Student: The target is an HPt domain-containing protein from Maridesulfovibrio: MLGESTYIVKIDPDLIDLAPVLMESLNQELDKMMLHIDDANFEKIEELAHSSRGAALTFGFDAYARKLRQLKKTSLDKDVLETIIIFKELRLLLDNVEFI

The starting antibody Fv is: VH: QVQLTESGPGLVAPSQSLSITCTVSGFSLTDSHVHWVRQPPGKGLEWLVVIALDDDTDYNSALKSRLSISKDNSKSQVFLKMNSLQTDDTAMYYCARLQEGSYWGQGTTLTVSS VL: DIELTQSPATLSVTPGDSVSLSCRASQSVIFLLHWYQQKSHESPRLLIKYASTLQSGIPSRFSGSGSGTDFTLSINSVETEDFGMYFCQQALYIPITFGGGTKLEIK

Structure prediction before any mutation:
Amino acid sequence: MLGESTYIVKIDPDLIDLAPVLMESLNQELDKMMLHIDDANFEKIEELAHSSRGAALTFGFDAYARKLRQLKKTSLDKDVLETIIIFKELRLLLDNVEFI
Amino acid sequence: QVQLTESGPGLVAPSQSLSITCTVSGFSLTDSHVHWVRQPPGKGLEWLVVIALDDDTDYNSALKSRLSISKDNSKSQVFLKMNSLQTDDTAMYYCARLQEGSYWGQGTTLTVSS
Amino acid sequence: DIELTQSPATLSVTPGDSVSLSCRASQSVIFLLHWYQQKSHESPRLLIKYASTLQSGIPSRFSGSGSGTDFTLSINSVETEDFGMYFCQQALYIPITFGGGTKLEIK
């Protein structure tokens, strides 16, 4: 509900010039996850959420990684509505990133 | 200032359990994840497990049935347990923070021998 | 799991030679590939992060290049302290995986 908030990410200074590539990668992975809801392929959604969470933690996207943990849970529970809500929250985080 | 230090039993008999502790300083376990990696003598590095800042875990699938990991954030300690040790579990065991410059402990040797 | 294949397994060189070590990933890791050096009885030492960024304190004779699936570590004018093992590590996916290593040894 408060999706207008800036998502502050502390990033490795040596990674800042590559930040656009990181953002593209995370957005592409989210797009892949979202496609699988149409087929109710929760096994694949959980698999991709797990992988993307590993990448997110590596880059310091800790809030995004925590939300991916929630997505893994809703996928295991096969909860369509909550999974769609989490997808929207994940997208909102990525759309509002500010690196420091 | 980031430091990781492993402590373990050194020598253990086959079929027993390994318990090793990683003590960290210079960062909080609520802000980083900690990995365990082992290296058999003369061989490459094998990733074992990670415990994330939010306590989520992921295990090397080949070893998952014998491994468990936990941590105590307030003590800055991570605990690795491995059951049913065999002689081919003989290795150097490292804990590491693999974010922002990659930091490794000095390792603790485990020898599994009768 | 992402398999990292390093080649050659062993490089025998004379100090002063320039060498290149290869690491190939089974699928794209973008630029999230690190290079480590490990000498006998020591912990791995980070040399190159993010495919091409030299780690602070590492001599400039080391360099990295590549992206996607093909990566190269180059050492310009090998010095005697450079002999040892070299590993690549991918940092994009869990589980974390390492290459099998390249041994750099004196000819």

Tutor: Every structure and binding outcome here is computed rather than measured.

Student: I'll number each chain sequentially, with H: for heavy, L: for light and no prefix for the target. True or false: H:V34I+H:D56E costs the binder some predicted binding.

Tutor: False; it is roughly retained. Position H:34 in CDR-H1 makes no lasting contact either way. In CDR-H2, H:D56 lies against R53 and R69, forming a salt bridge with R53, while the longer glutamate keeps only the R69 contact. Nothing is gained overall, so the starting sequence remains the working design.

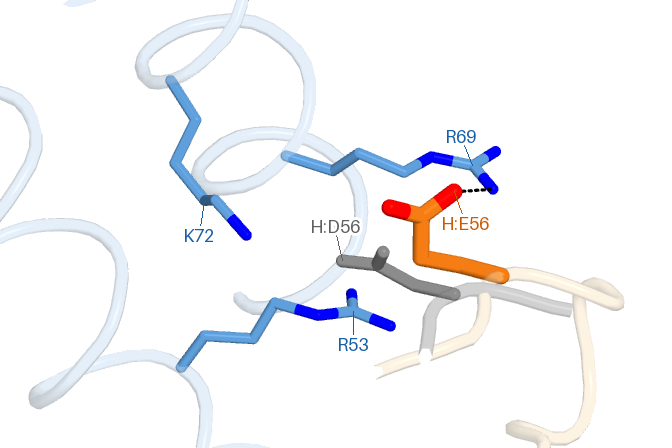
H:D56E beside target R53, R69 and K72, with the old side chain gray, the new one orange and target residues blue. These views use one predicted model apiece and draw its polar contacts as dashes; only those that persist from model to model count as bonds in the text.

Student: Which direction does affinity move with L:L92D?

Tutor: Downward, in the prediction. This CDR-L3 leucine only grazes S51, G54 and A55, and the aspartate variant has no reliable pose. Those small, neutral residues probably offer a charge little compensation for shedding water.

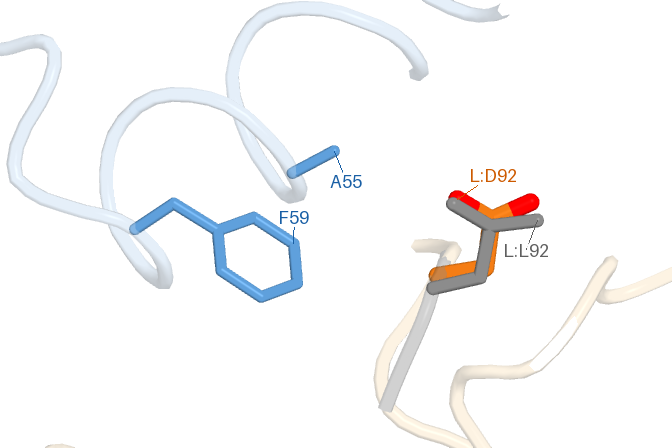
L:L92D with target A55 and F59.

Student: Would H:D58N+L:F31W be a step backward?

Tutor: Yes, predicted binding worsens sharply. H:D58 in CDR-H2 lightly touches H50, while L:F31 in CDR-L1 rests on the hydrophobic L15, L18 and V21. The variant cannot be placed confidently. Tryptophan may be too bulky, or the lost charge may matter; the pair doesn't separate these possibilities.

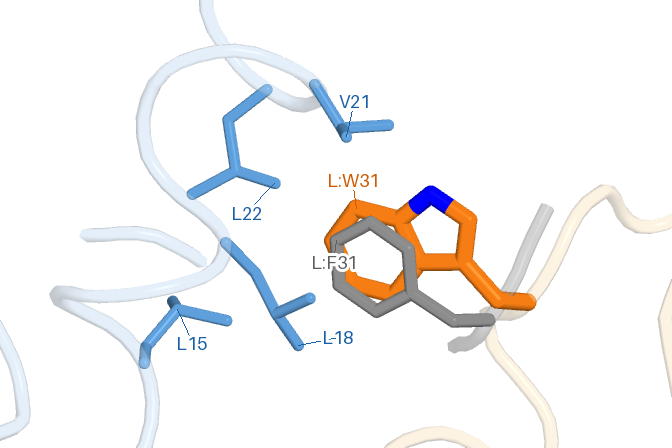
L:F31W, laid onto the earlier design's pose, with target L15, L18, V21 and L22.

Student: True or false: H:E100D+L:Y93D costs binding.

Tutor: True, the predicted loss is large. H:E100 in CDR-H3 sits against D12, and L:Y93 in CDR-L3 against S51. No dependable pose emerges afterward. Shortening one side chain and trading the other's ring for a charge could each remove useful packing.

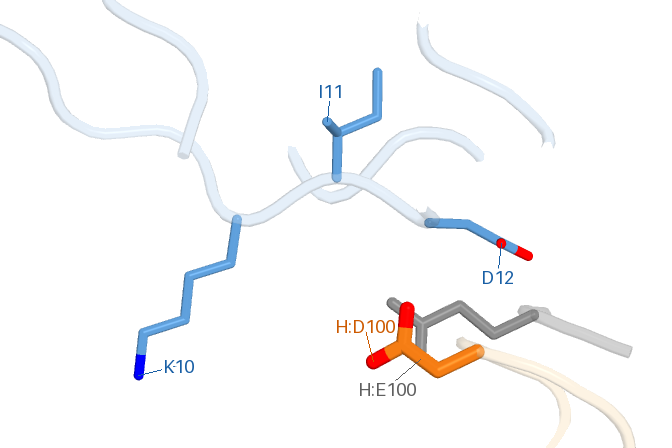
H:E100D with target K10, I11 and D12.

Student: Which way does affinity go with H:L53D?

Tutor: The model says downward. H:L53 in CDR-H2 leans on D62. The variant's placement is uncertain, but putting one carboxylate beside another plausibly causes repulsion.

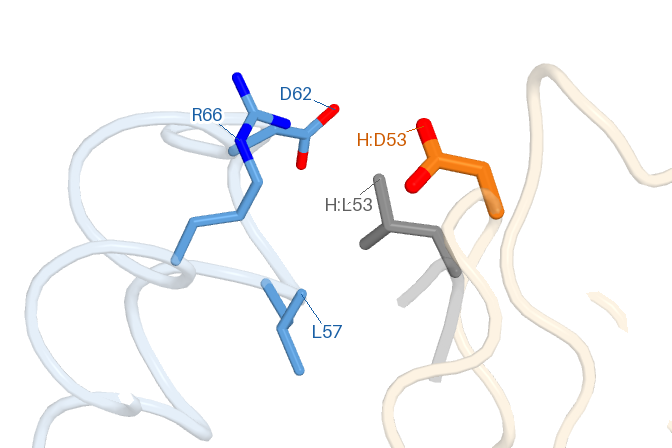
H:L53D with target L57, D62 and R66.

Student: Is L:F31L a step backward?

Tutor: Yes, a big one for predicted binding, and no convincing pose remains. Leucine is still hydrophobic, so the patch of L15, L18 and V21 seems to need more than greasiness. Phenylalanine's size and flat face may be what fits, which would also agree with the tryptophan pair's result.

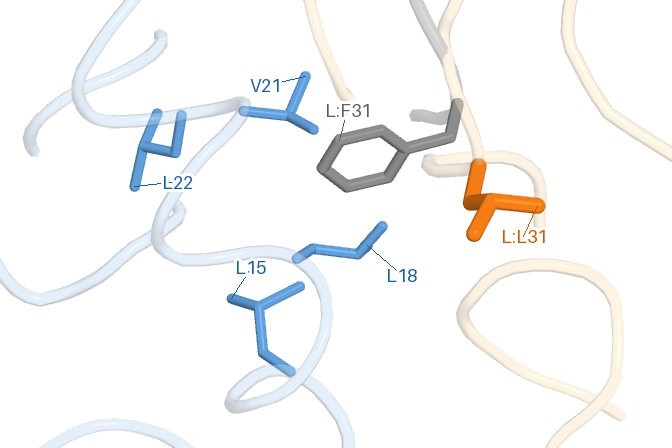
L:F31L with target L15, L18, V21 and L22.

Student: True or false: H:S102Y costs binding.

Tutor: False; it gains predicted binding. The CDR-H3 serine has no persistent contact, and tyrosine just reaches T58. Elsewhere, L:Y93 gains a hydrogen bond to E29, and L:I94 a backbone-to-backbone bond with S51. The ring touches so little that it may act indirectly, by settling the neighboring loops. The working design now includes H:S102Y.

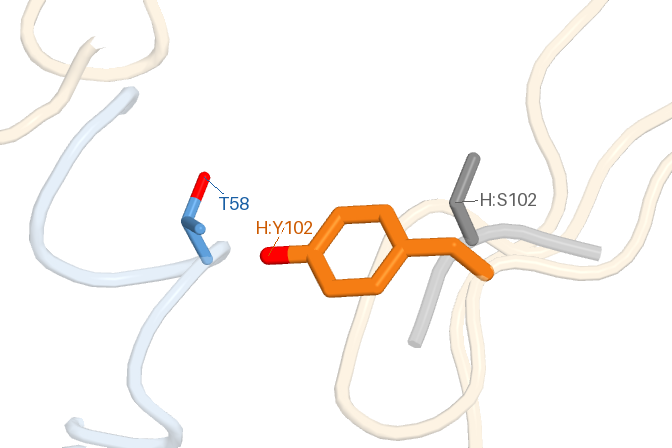
H:S102Y with target T58.

Student: Where does L:Y50K take the affinity?

Tutor: Downward, as modelled. L:Y50 in CDR-L2 hydrogen-bonds to D12 and nestles against D12, D14, L15 and F59. Lysine holds only D14, through packing and a bond to its backbone. H:H33 and H:L53 also lose their contacts with D62, and L:F31 loses L15. A positive charge looks attractive near aspartates, but apparently cannot replace a ring that serves both polar and hydrophobic neighbors.

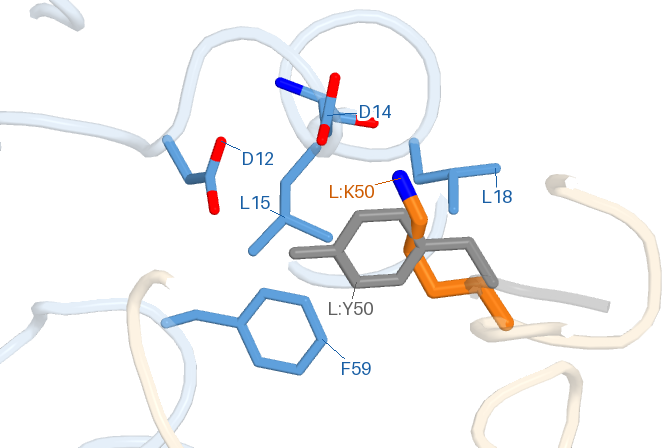
L:Y50K with target D12, D14, L15, L18 and F59.

Student: Would L:Y50E set the binder back?

Tutor: Yes, predicted binding becomes much worse, with no trustworthy pose. Glutamate gives up the same ring, and its negative charge probably clashes with those of D12 and D14.

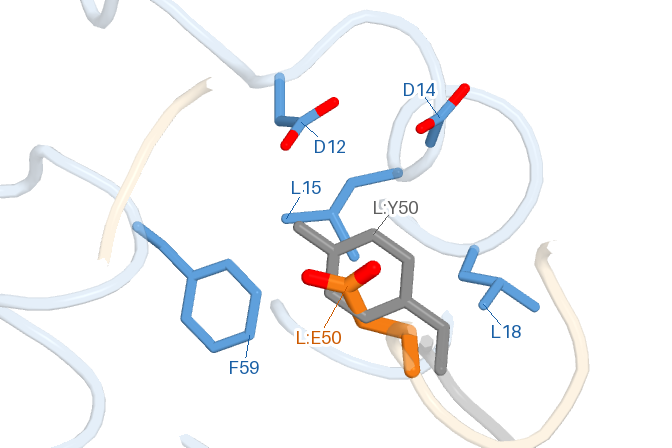
L:Y50E with target D12, D14, L15, L18 and F59.

Student: True or false: L:A91S+L:L92A costs binding.

Tutor: False; predicted binding improves. In CDR-L3, L:A91 only brushes G54, A55, T58 and F59. Serine packs against T58, hydrogen-bonds to it through both side chain and backbone, and makes a backbone bond with A55. Position L:92 keeps its own backbone bond to A55. L:L32 gains contact with A55, although L:Y93 loses its E29 bond and H:E100 comes close to the like-charged D12. Small side chains may let the loop sit snugly on the helix, but the credit belongs to the pair. Both join the working design.

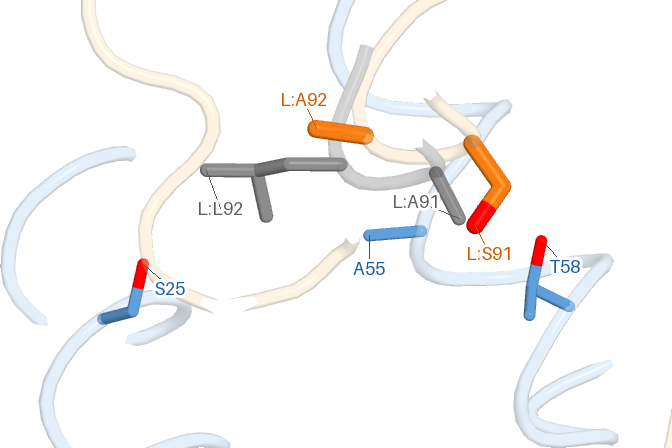
L:A91S+L:L92A with target S25, A55 and T58.

Student: On this working design, which direction does affinity move with L:Y50E?

Tutor: Steeply downward, by prediction. Tyrosine here bonds to D12 and touches D12, D14, L15, L18 and F59. Glutamate keeps only the packing on L15 and puts its charge near D12, supporting the idea of repulsion. H:E100 no longer has its own close charge encounter with D12, but that evidently doesn't compensate.

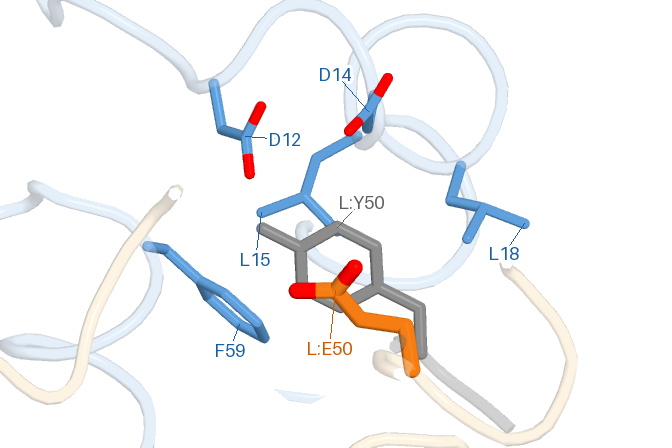
L:Y50E with target D12, D14, L15, L18 and F59.

Student: Would L:K49Y+L:A92W be a step backward?

Tutor: Yes, binding is expected to weaken. The framework residue L:K49 forms salt bridges with D12 and D14. Tyrosine still touches D14 but substitutes a hydrogen bond to it, and L:T53 loses its D14 contact. Tryptophan at L:92 keeps the A55 backbone bond and adds packing on S25, L26 and A55. The lost charge pairing may outweigh that added surface, though the bulk itself could also hurt.

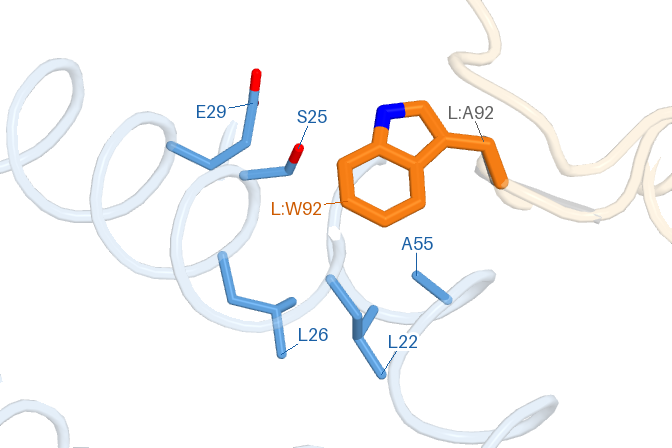
L:A92W with target L22, S25, L26, E29 and A55.

Student: True or false: H:T57K+H:E100L costs binding.

Tutor: True, predicted binding falls. H:T57 in CDR-H2 bonds to R69 through its backbone, whereas lysine keeps no stable contact, perhaps because arginine repels it. Leucine at H:100 removes the like-charge encounter with D12 and packs against I11 and D12, but L:Y50 loses its packing on D14. Any benefit from removing the acid is hidden in the pair's overall loss.

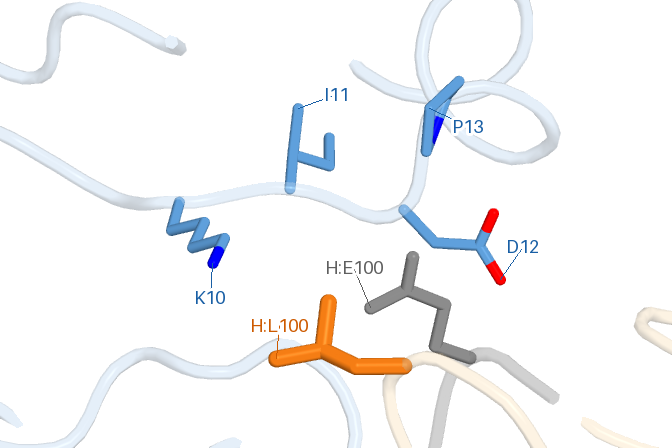
H:E100L with target K10, I11, D12 and P13.

Student: Which way does affinity move with H:H33F+L:Y50K?

Tutor: Far downward in the prediction, and the pose becomes unreliable. H:H33 in CDR-H1 rests on L57 and hydrogen-bonds to both its backbone and D62. Phenylalanine's ring cannot make those bonds. Lysine again removes the tyrosine spanning D12 and its hydrophobic neighbors. That change was already unfavorable alone, so the histidine's share is uncertain.

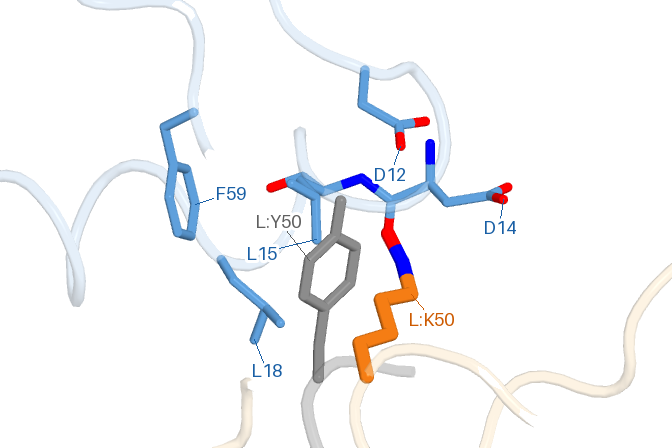
L:Y50K with target D12, D14, L15, L18 and F59.

Student: Is H:D54E a step backward?

Tutor: No, a large step forward in predicted binding. The CDR-H2 aspartate forms a salt bridge with R66, while glutamate packs against that arginine instead. H:D56 also gains contact with R66, and H:E100 loses its close charge encounter with D12. The extra methylene may let the loop settle better along the basic patch, though these contacts don't fully explain so large a gain. H:D54E enters the working design.

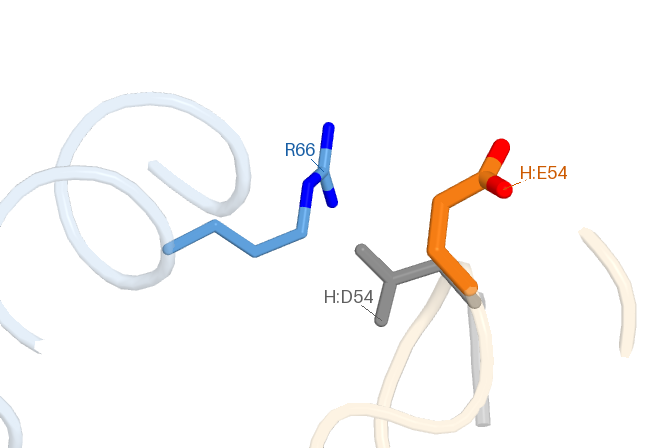
H:D54E with target R66.

Student: True or false: H:A52G+L:S91A costs binding.

Tutor: True, a great deal of predicted binding is lost. H:A52 in CDR-H2 skims L57 and D62, and glycine loses even that. Alanine at L:91 keeps the backbone bonds and the T58 packing, but has no hydroxyl to bond with T58. H:D56 also loses its salt bridge to R69, and L:Y50 its D14 packing. The missing hydroxyl and a looser glycine loop are both plausible causes.

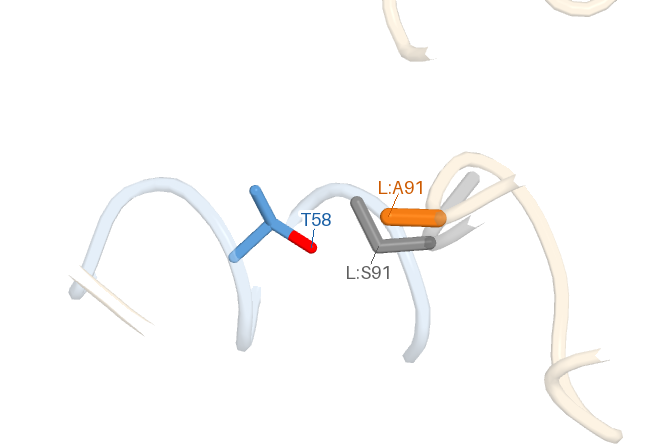
L:S91A with target T58.

Student: What direction does affinity take with H:Y102Q?

Tutor: Downward, the model predicts. Glutamine loses tyrosine's faint touch on T58. L:Y50 also stops packing on D12, and L:S91 loses its backbone bond to A55. As with serine here, the absence of the ring seems to be felt mainly in other loops.

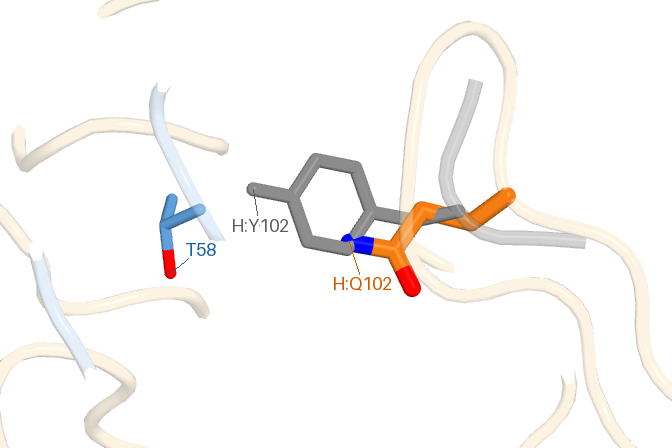
H:Y102Q with target T58.

Student: Which design comes out best overall?

Tutor: The one carrying H:D54E+H:S102Y+L:A91S+L:L92A. Its modelled interface is confident, and its predicted binding is far better than the start's.

Its sequence is: VH: QVQLTESGPGLVAPSQSLSITCTVSGFSLTDSHVHWVRQPPGKGLEWLVVIALEDDTDYNSALKSRLSISKDNSKSQVFLKMNSLQTDDTAMYYCARLQEGYYWGQGTTLTVSS VL: DIELTQSPATLSVTPGDSVSLSCRASQSVIFLLHWYQQKSHESPRLLIKYASTLQSGIPSRFSGSGSGTDFTLSINSVETEDFGMYFCQQSAYIPITFGGGTKLEIK

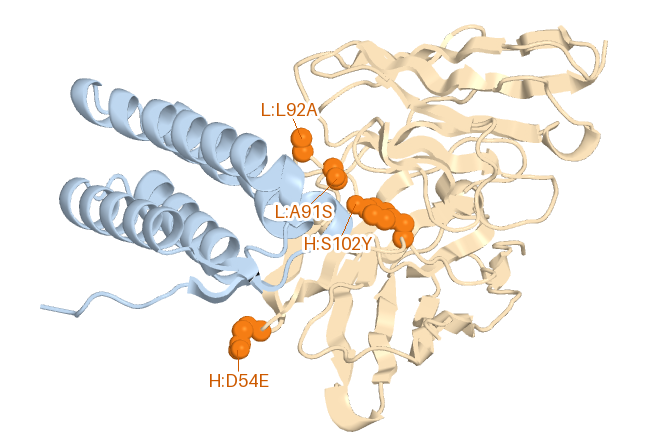
The final complex, with the target pale blue, the binder pale orange and side chains that differ from the start as orange spheres.

Student: So what does this target want from a binder?

Tutor: The predictions favor aromatic rings on the hydrophobic surface around L15 and F59: phenylalanine at L:31, and tyrosine at L:50, where it can also bond to D12. Beside them, L:K49 supplies a positive charge for D12 and D14.

Along A55 and T58, they favor the small pair L:S91 and L:A92, which offers backbone bonds and a hydroxyl. Tyrosine at H:102 appears to support the interface indirectly.

Facing R53, R66 and R69, they favor an acidic CDR-H2, with glutamate at H:54 and aspartates retained at H:56 and H:58. D62 is met by the hydrogen-bonding H:H33 and the neutral H:L53.

They argue against acids at L:50, L:92 and H:53, lysine at L:50, leucine at L:31 and glutamine at H:102. Tryptophan at L:31 or L:92 and glycine at H:52 also look risky, although each appears only alongside another change.